# Fitting a minibinder to lytic murein transglycosylase B

The surface this binder covers is a patch of largely hydrophobic helices, bordered by loops with aromatic and charged side chains. It belongs to membrane-bound lytic murein transglycosylase B from Alphaproteobacteria, possibly just one domain of that protein. All structures and binding outcomes here come from computation, and none has been measured.

Target: MRPVFPSLAALAWRAPRRKAYWETELINALRIVERGWSTPEEMRGSWAGAMGHTQWMPEVWLNVGFDYDGDGRVSPFGKPDDALGSTARYLVNRGKYHRNEHWGYEVVGSSRAKGNLSYAQWVAAGVKRADGKPFPRPHDMAKLWTPVDGGPSFLIGPNFFAVRSYNPSMNYALAIVHLGDRILSEPAFRHPFPGSERALTLAEIQEVQTRLTRAGFNTGGTDGRVGNDTMKAVKDFQTKVGLPADGYAGLTVLARLRSM

Starting binder: SSNEEILRRLARLVKRFVRRIGKADSSEAIRREAERFLRKFAKIARQAGPESRERVRMFLIIAMTAALLAMGGDDDEDAFEQVMRQYLRRFR

Backbone model:
């Protein structure tokens, strides 16, 4: 394995692309040493600056690392090649997860503005937090998203998209981040989702898939697995019958299918 | 500190959960492990002080995502998604 510091320094000096990225990783590696979490002699990895046997980038260590043993030394979460380590690396390296940034906020207001704007720019465009509080970090960037017509709207930032990059849908990513908020006793969304009823059982999901298939919507099978095909089939059905097209296989969809 | 120990308890719970989910041999086992994890995680997480809240969210995101990566089959993924959706509905 190559020493991380010479490898990062060479990349920061000579790389024809991503020079600022490699400079940032070199600084992050120096911070790990400065904090006493590792030493330059211990920090060995791939030519791209990953540490250990596989791919512990300094950014991953700083962003998702923790003192798991209680000895004052922060280390990466999980092992590089297990499910925990792979997830931590992916969220930081590909998803650009920022540990000090909130995923997003429920908002109200209407705007013709689109794209990736700062929270301050969204406020100027007529979009504000649903709870009336100011956005804590007005220069952070976010996109406006309304998952379901007639339901809640959100400004969503890079951490939301980091979660989305591993998950099957935008709605699944929203569920994970909202579950985290609710576990921490933060309030429910102020604007309800249409069809906010109990979740369907496995048998009821299989029934939805069967009825959709008979009605000509391709669910990719009837095994109760809600994959991309089933979500698309539900959304297409909802559009056809005038329900909010959120792709959610819930009691409202089941009831409508049963009435056909 | 007290917050650091709470975070270590959550981290240990996350590591155990992802390992057990990866070894689960039926959709019912997946369901039991996911429900057990969410109940225990929520109980411990609510003890954390305000300065630890973003780290708690990070641990939950990692746990839920890594569990999907650790699963061996489509039926197991569906059972897990059903538990998450049921649990989220409780917080409407």
């Amino acid at each position: 394995m190559r020493p991380v510091f010479p490898s990062l320094a060479a990349l920061a000096w000579r790389a024809p692309r991503r020079k600022a990225y490699w400079e940032t990783e070199l600084i992050n590696a120096l911070r790990i040493v400065e904090r006493g979490w590792s030493t330059p002699e211990e920090m060995r990895g791939s030519w791209a600056g990953a540490m250990g046997h596989t791919q512990w980038m300094p950014e991953v260590w700083l962003n998702v690392g923790f003192d798991y043993d209680g000895d004052g030394r922060v280390s990466p979460f999980g092992k590089p090649d297990d499910a925990l380590g792979s997830t931590a690396r992916y969220l930081v390296n590909r998803g650009k997860y920022h540990r000090n940034e909130h995923w997003g906020y429920e908002v109200v207001g209407s705007s013709r503005a689109k794209g990736n704007l700062s929270y301050a720019q969204w406020v100027a465009a007529g979009v504000k937090r649903a709870d009336g509080k100011p956005f804590p970090r007005p220069h952070d960037m976010a996109k406006l998203w309304t998952p379901v017509d007639g339901g809640p709207s959100f400004l969503i930032g890079p951490n939301f998209f980091a979660v989305r990059s591993y998950n099957p849908s935008m709605n699944y990513a929203l569920a994970i981040v909202h579950l985290g908020d609710r576990i921490l006793s933060e309030p429910a969304f102020r604007h309800p989702f249409p069809g906010s009823e109990r979740a369907l059982t496995l048998a009821e999901i299989q029934e939805v898939q069967t009825r959709l298939t008979r009605a000509g919507f391709n669910t990719g099978g009837t095994d109760g697995r809600v994959g991309n095909d089933t979500m698309k089939a539900v959304k297409d059905f909802q559009t056809k019958v005038g329900l909010p097209a959120d792709g959610y296989a819930g009691l409202t969809v089941l009831a409508r299918l049963r009435s056909m | 500190s007290s917050n650091e120990e709470i975070l270590r308890r959550l981290a240990r719970l996350v590591k155990r959960f992802v390992r057990r989910i990866g070894k689960a041999d039926s959709s019912e086992a997946i369901r039991r492990e996911a429900e057990r994890f969410l109940r225990k995680f929520a109980k411990i997480a609510r003890q954390a002080g305000p300065e630890s809240r973003e780290r708690v969210r990070m641990f939950l995101i990692i746990a839920m995502t890594a569990a999907l990566l650790a699963m061996g089959g489509d039926d197991d993924e569906d059972a897990f998604e059903q538990v998450m959706r049921q649990y989220l509905r409780r917080f409407r």

The binder has 92 residues and four helices. Each mutant is built on, and compared with, the best design so far, called the template. Substitutions are always in the binder.

## 1. R53H and L69N

Q: R53 touches target L184, hydrogen-bonds to its backbone and forms a salt bridge with target E186. L69 rests on target A83. In the model, do R53H and L69N tighten or loosen the complex?

A: They tighten the modelled complex, and this mutant becomes the template. H53 keeps only the L184 packing, and N69 has no consistent partner. Those losses don't explain the gain, which may come from the binder settling into a different position.

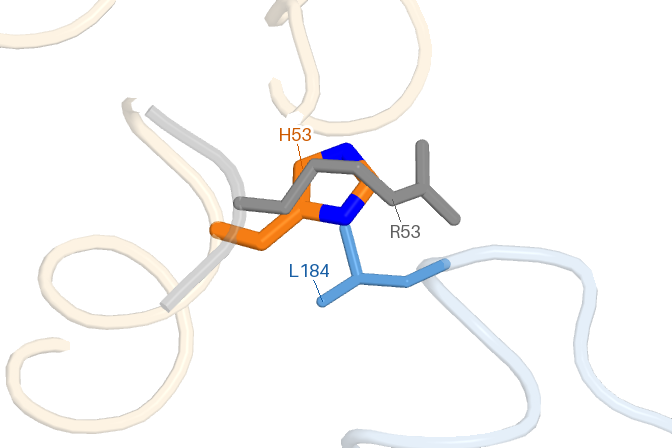
R53H near target L184, with the old binder overlaid on the new pose: old side chain gray, new orange, target residues blue. Throughout, dashed lines are the polar contacts of just the one model drawn; a bond that most other predictions lack is treated as absent in the text.

## 2. V14A and M58F

Q: V14 touches target L84, while M58, in helix 3, meets target A88, L91 and Y97. Do V14A and M58F reduce predicted affinity?

A: No, it seems to increase, and both carry forward. The binder shifts again, with A14 still at L84 and F58 against target V64, L91, V92 and Y97. A rigid ring plausibly fills this hydrophobic pocket better, though its effect isn't isolated.

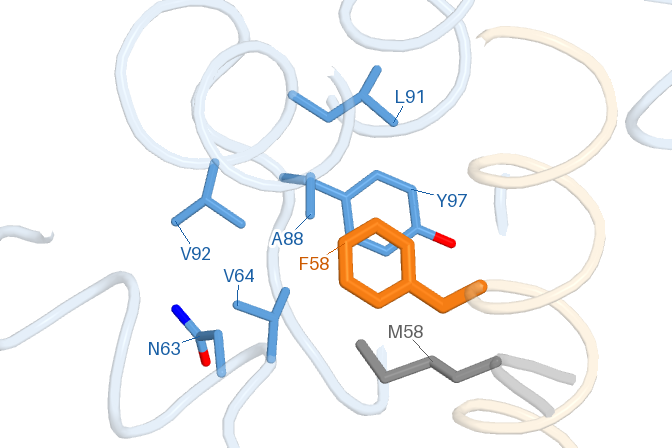
M58F among target V64, A88, L91, V92 and Y97.

## 3. E54D and E77K

Q: E54 lies against target H102, and E77 has no regular partner. With E54D and E77K, is predicted binding tightened or loosened?

A: Tightened, by the look of it, giving a new template. D54 forms a salt bridge with target R99 and a hydrogen bond to the target's N100 backbone, while K77 only grazes target Y172. The shorter acid may suit this loop's geometry.

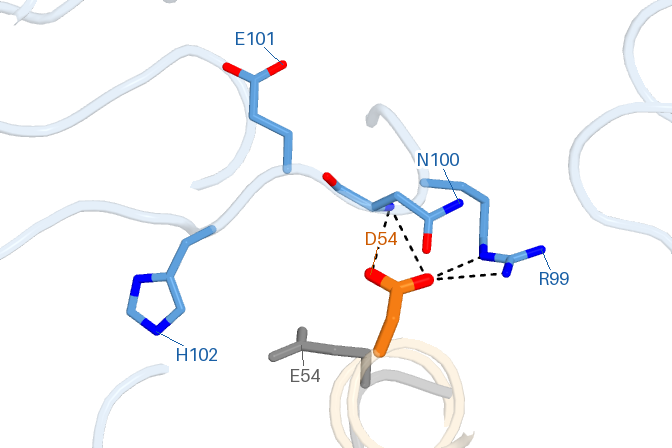
E54D beside target R99, N100 and H102.

## 4. E28D and F58P

Q: E28 brushes target N228, and F58 sits against target V64, V92 and Y97. Is the E28D/F58P mutant a better predicted binder than the template?

A: No, it is predicted to bind worse and is dropped. D28 has no lasting contact, and P58 retains only Y97. Proline probably underfills the pocket and strains helix 3.

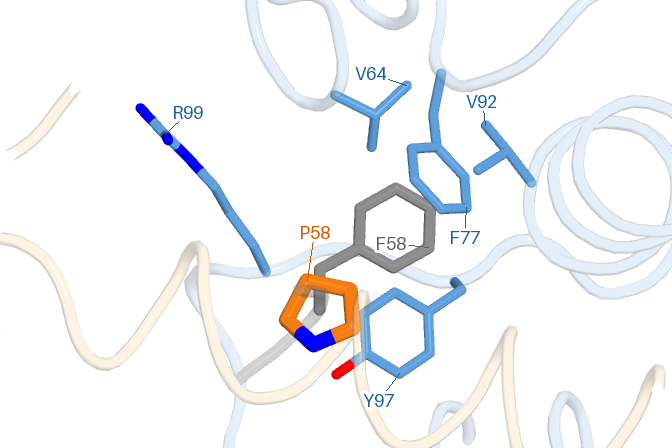
F58P with target V64, V92 and Y97.

## 5. A14N and D54S

Q: A14 just reaches target L84, and D54 holds target R99 and N100. Is A14N with D54S predicted to be affinity-enhancing, reducing or neutral?

A: Neutral in the model, so the template stays. N14 leans on L84, and S54 hydrogen-bonds to N100 without the salt bridge. A small polar side chain may be enough at 54.

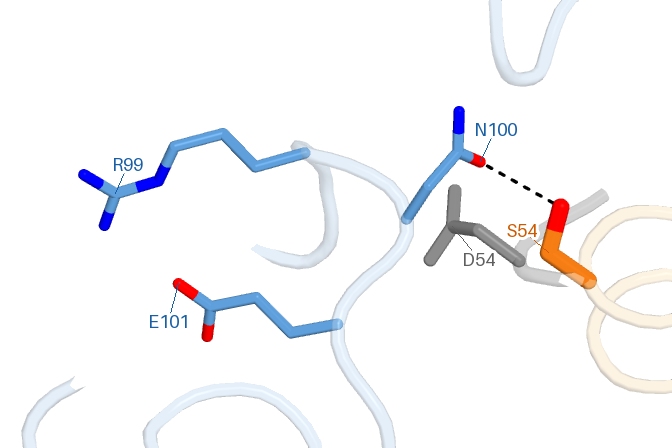
D54S beside target R99 and N100.

## 6. R31W and A45V

Q: R31 touches target G227 and M231, while A45 skims target I183 and L184. Do R31W and A45V tighten or loosen the modelled complex?

A: They loosen it in the model and are discarded. W31 hardly reaches target V226. V45 presses on I183, and binder R46 loses its hydrogen bond to that residue's backbone, hinting at crowding.

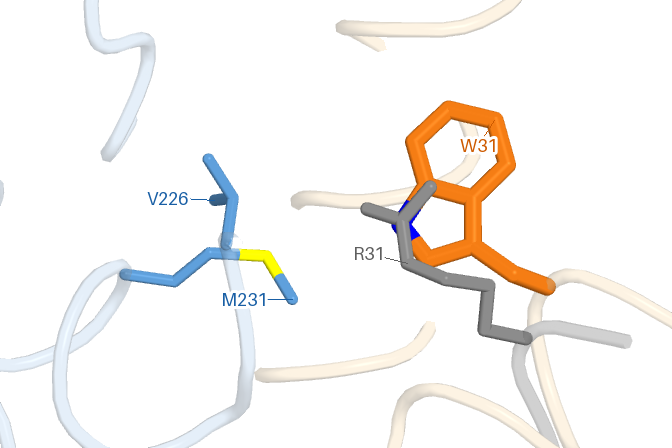
R31W near target V226 and M231, with the old binder overlaid on the new pose.

## 7. A45F, R55S and Q82L

Q: A45 skims target I183 and L184. R55 hydrogen-bonds to the target backbone at V64 and G65, near the like-charged target R99. Q82 touches target M231 and bonds to the target's D246 backbone. Do A45F, R55S and Q82L reduce predicted affinity?

A: Yes, it seems to fall sharply, and the template stands. F45 meets I183 and L184, S55 bonds to R99, and L82 touches target V226, M231 and Y248. The binder moves, and helix 1 loses contacts with target F66. Bulk at 45 is one suspect, and the lost backbone bonds are another.

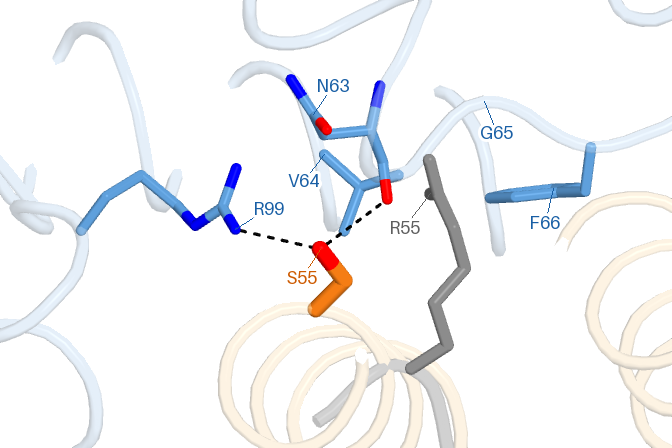
R55S among target V64, G65, F66 and R99.

## 8. F41L and F91L

Q: F41 rests on target I183, and F91 touches target R182, with a backbone hydrogen bond. With F41L and F91L, is predicted binding tightened or loosened?

A: Greatly loosened, by the look of it, so neither is kept. Both leucines preserve the old contacts, which leaves the drop unexplained locally. Farther away, binder L7 and R8 let go of target F66.

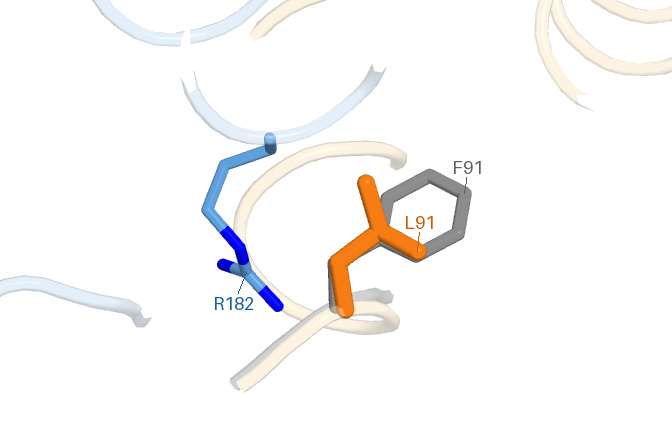
F91L against target R182.

## 9. R55K, Q82E and F91L

Q: R55 bonds to the target's V64 and G65 backbone, Q82 meets target M231 and D246, and F91 meets target R182. Is R55K/Q82E/F91L a better predicted binder?

A: No, it is predicted to be about equal, and the template remains. K55 merely brushes target L62 and N63, E82 keeps M231, and L91 keeps R182. The hydrogen bonds from side chains 55 and 82 look dispensable, and F91L's tolerance here casts suspicion on F41L in mutant 8.

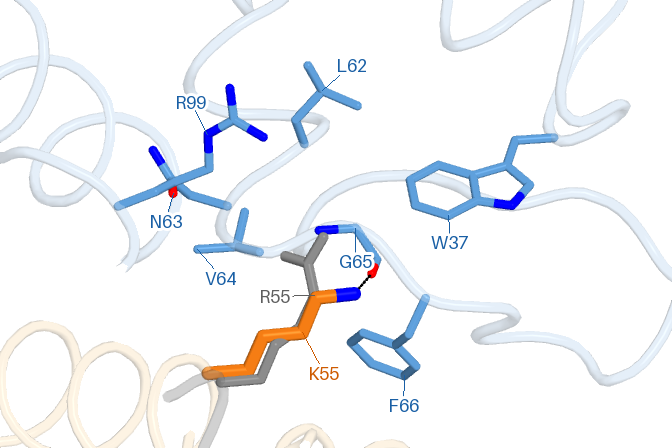
R55K near target L62, N63, V64 and G65.

## 10. S27A and L88N

Q: S27 has no stable partner, while L88 lies along target A175, H178, L179 and R182. Is S27A with L88N predicted to be enhancing, reducing or neutral?

A: Neutral by prediction, leaving the template unchanged. A27 also stays clear of the target. N88 still touches H178 and L179 and hydrogen-bonds to the backbone of A175 and L179, perhaps offsetting lost hydrophobic packing.

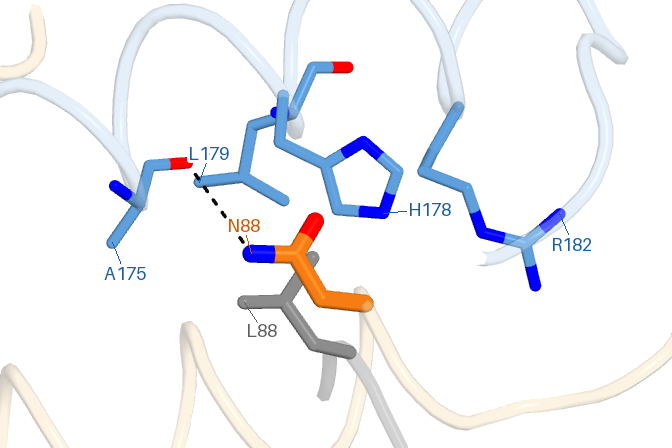
L88N along target A175, H178, L179 and R182.

## 11. A45L and R92A

Q: A45 lightly touches target I183 and L184, as R92 does target R182, A188 and R198. Do A45L and R92A tighten or loosen the modelled complex?

A: They loosen it greatly in the model and are dropped. A92 only grazes R182. L45 settles on I183 and L184, but binder F41 and V56 lose their respective holds on them. Every enlargement of 45 has accompanied a loss, suggesting little room there, though none was tested alone.

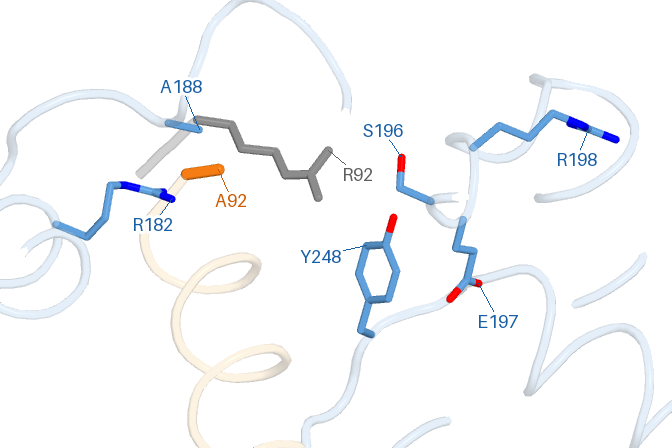
R92A near target R182, A188 and R198.

## 12. T65L, A70S and F91R

Q: T65 touches target T87 and Y166 and hydrogen-bonds to target N167. A70 has no regular partner, and F91 meets target R182. Do T65L, A70S and F91R reduce predicted affinity?

A: No, it seems to increase, and all three enter the template. L65 reaches target T87, L91, V163, Y166 and I176, while S70 stays free and R91 just skims R182. Better filling of the hydrophobic pocket is plausible, but binder R46 and R57 also gain hydrogen bonds, to target S185 and H102 respectively.

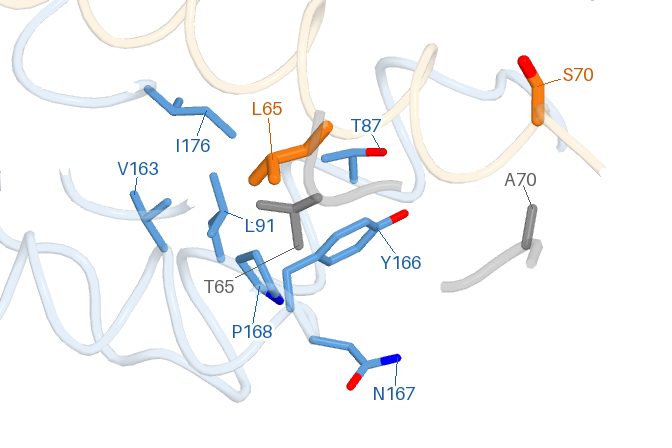
T65L and A70S, with target T87, L91, V163, Y166 and I176.

## 13. K15R, L38R and R85Y

Q: K15 forms a salt bridge with target D69, L38 rests on target L179, and R85 has no consistent partner. With K15R, L38R and R85Y, is predicted binding tightened or loosened?

A: Loosened, by the look of it, so the template holds. The binder repositions, R15 trades D69 for target L84, and Y85 meets target Y248. R38 stays on L179, where a charge against a hydrophobic surface may be costly.

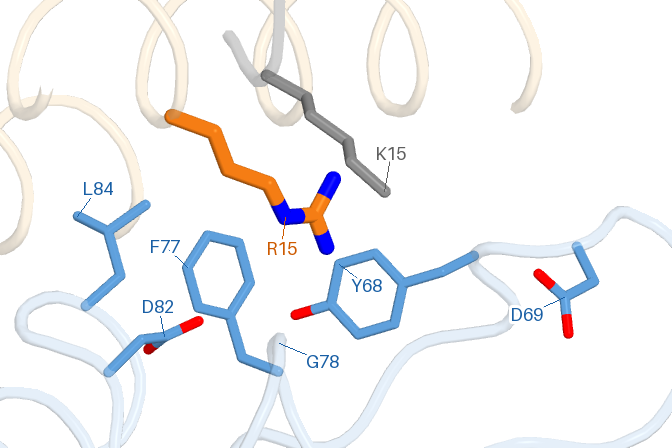
K15R near target Y68, D69 and L84.

## 14. A42S and F59V

Q: A42 touches target I183, and F59 lies against target F66 and Y68. Is A42S/F59V a better predicted binder?

A: No, it is predicted to be about equal and isn't adopted. S42 keeps I183, and V59 keeps F66 but not Y68. The ring at 59 appears optional.

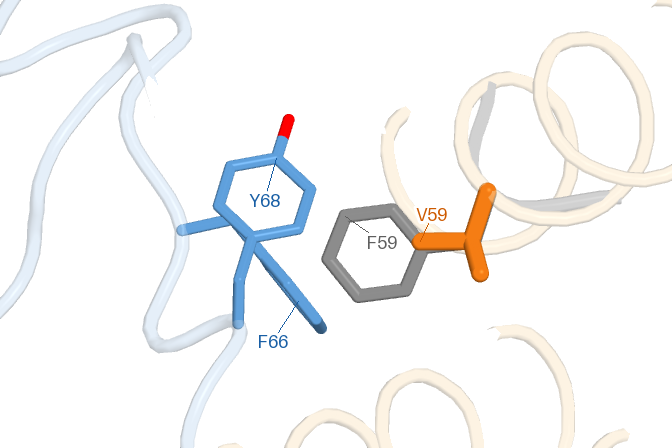
F59V beside target F66 and Y68.

## 15. K15H and R92K

Q: K15 pairs with target D69, and R92 brushes target R182. Is K15H with R92K predicted to be enhancing, reducing or neutral?

A: Neutral in the model, so nothing carries forward. H15 rests on target Y68, and K92 still brushes R182. Losing the D69 salt bridge therefore seems an unlikely sole cause of mutant 13's decline.

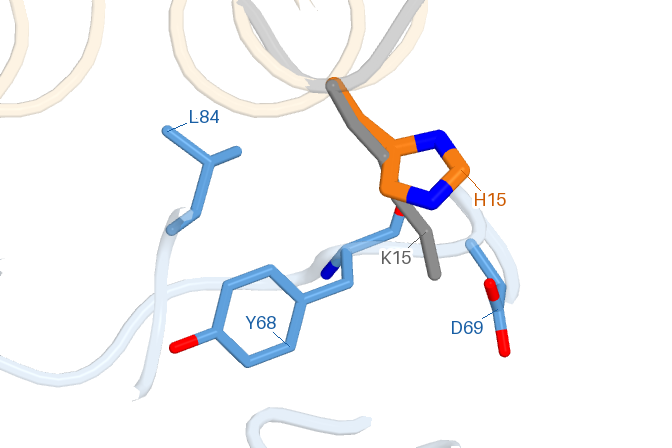
K15H near target Y68 and D69, with the old binder overlaid on the new pose.

## 16. R57Q and Y87I

Q: R57 forms salt bridges with target D181 and E186 and a hydrogen bond with target H102. Y87 covers target L179, R182 and I183. Do R57Q and Y87I tighten or loosen the modelled complex?

A: They loosen it in the model and are set aside. Q57 hydrogen-bonds to target G180 and D181 but cannot form salt bridges, and I87 keeps only L179. Lost charge pairing, reduced coverage or both could be responsible.

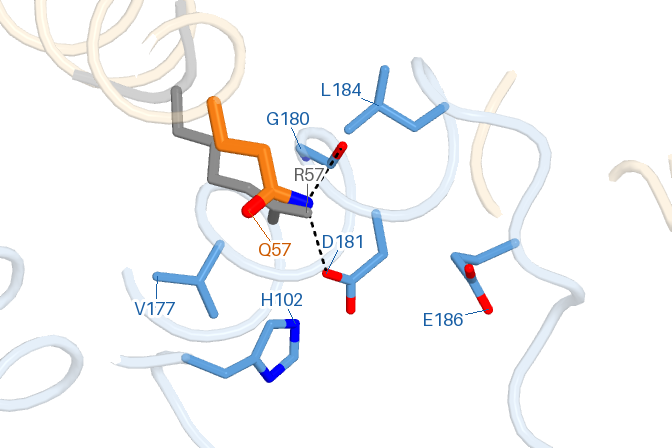
R57Q among target H102, G180, D181 and E186.

## 17. F41I and L65E

Q: F41 touches target I183, and L65 sits among target T87, L91, V163, Y166 and I176. Do F41I and L65E reduce predicted affinity?

A: No, it seems steady, and the template stays. I41 keeps I183, so a ring at 41 looks inessential. E65 retains V163, Y166 and I176 and hydrogen-bonds to target N167, which may compensate for placing an acid there.

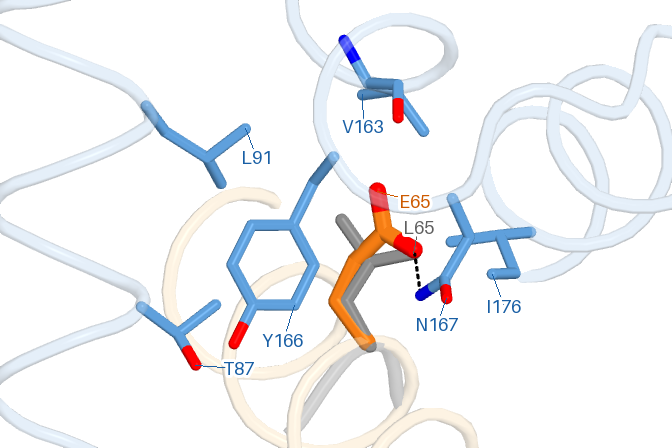
L65E with target V163, Y166, N167 and I176, with the old binder overlaid on the new pose.

## What this target wants

The best design is mutant 12, carrying V14A, R53H, E54D, M58F, T65L, L69N, A70S, E77K and F91R. It is predicted to bind far better than the start, with a confidently modelled interface.

Final binder: SSNEEILRRLARLAKRFVRRIGKADSSEAIRREAERFLRKFAKIARQAGPESHDRVRFFLIIAMLAALNSMGGDDDKDAFEQVMRQYLRRRR

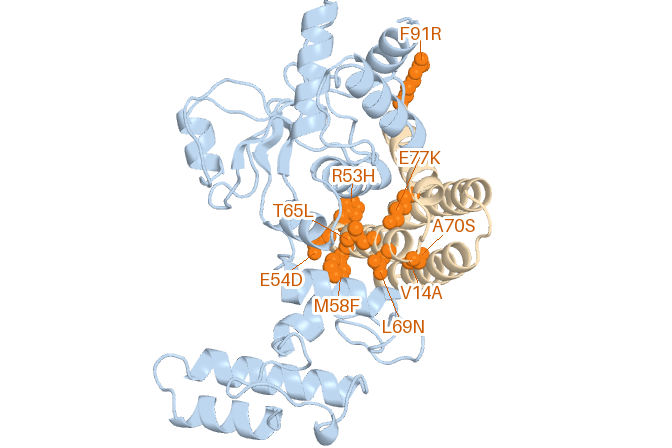
The final complex, with the target pale blue, the binder pale orange and side chains that differ from the start as orange spheres.

The predictions favor a hydrophobic face on binder helix 3, where F58, L60, I61, I62, M64 and L65 form the core of the interface. They favor an aromatic ring at 58, facing target V92 and Y97, and a side chain at 65 long enough to reach target V163 and I176, whether leucine or glutamate.

Around that core, they favor aspartate or serine at 54 beside target N100, arginine at 57 facing target D181 and E186, and L38 and Y87 against target L179. Binder positions 15, 55, 59, 88 and 91 each tolerate some change.

They disfavor proline at 58, enlarging A45 and, less clearly, arginine at 38 or leucine at 41. Because every substitution came with others, these preferences remain inferences.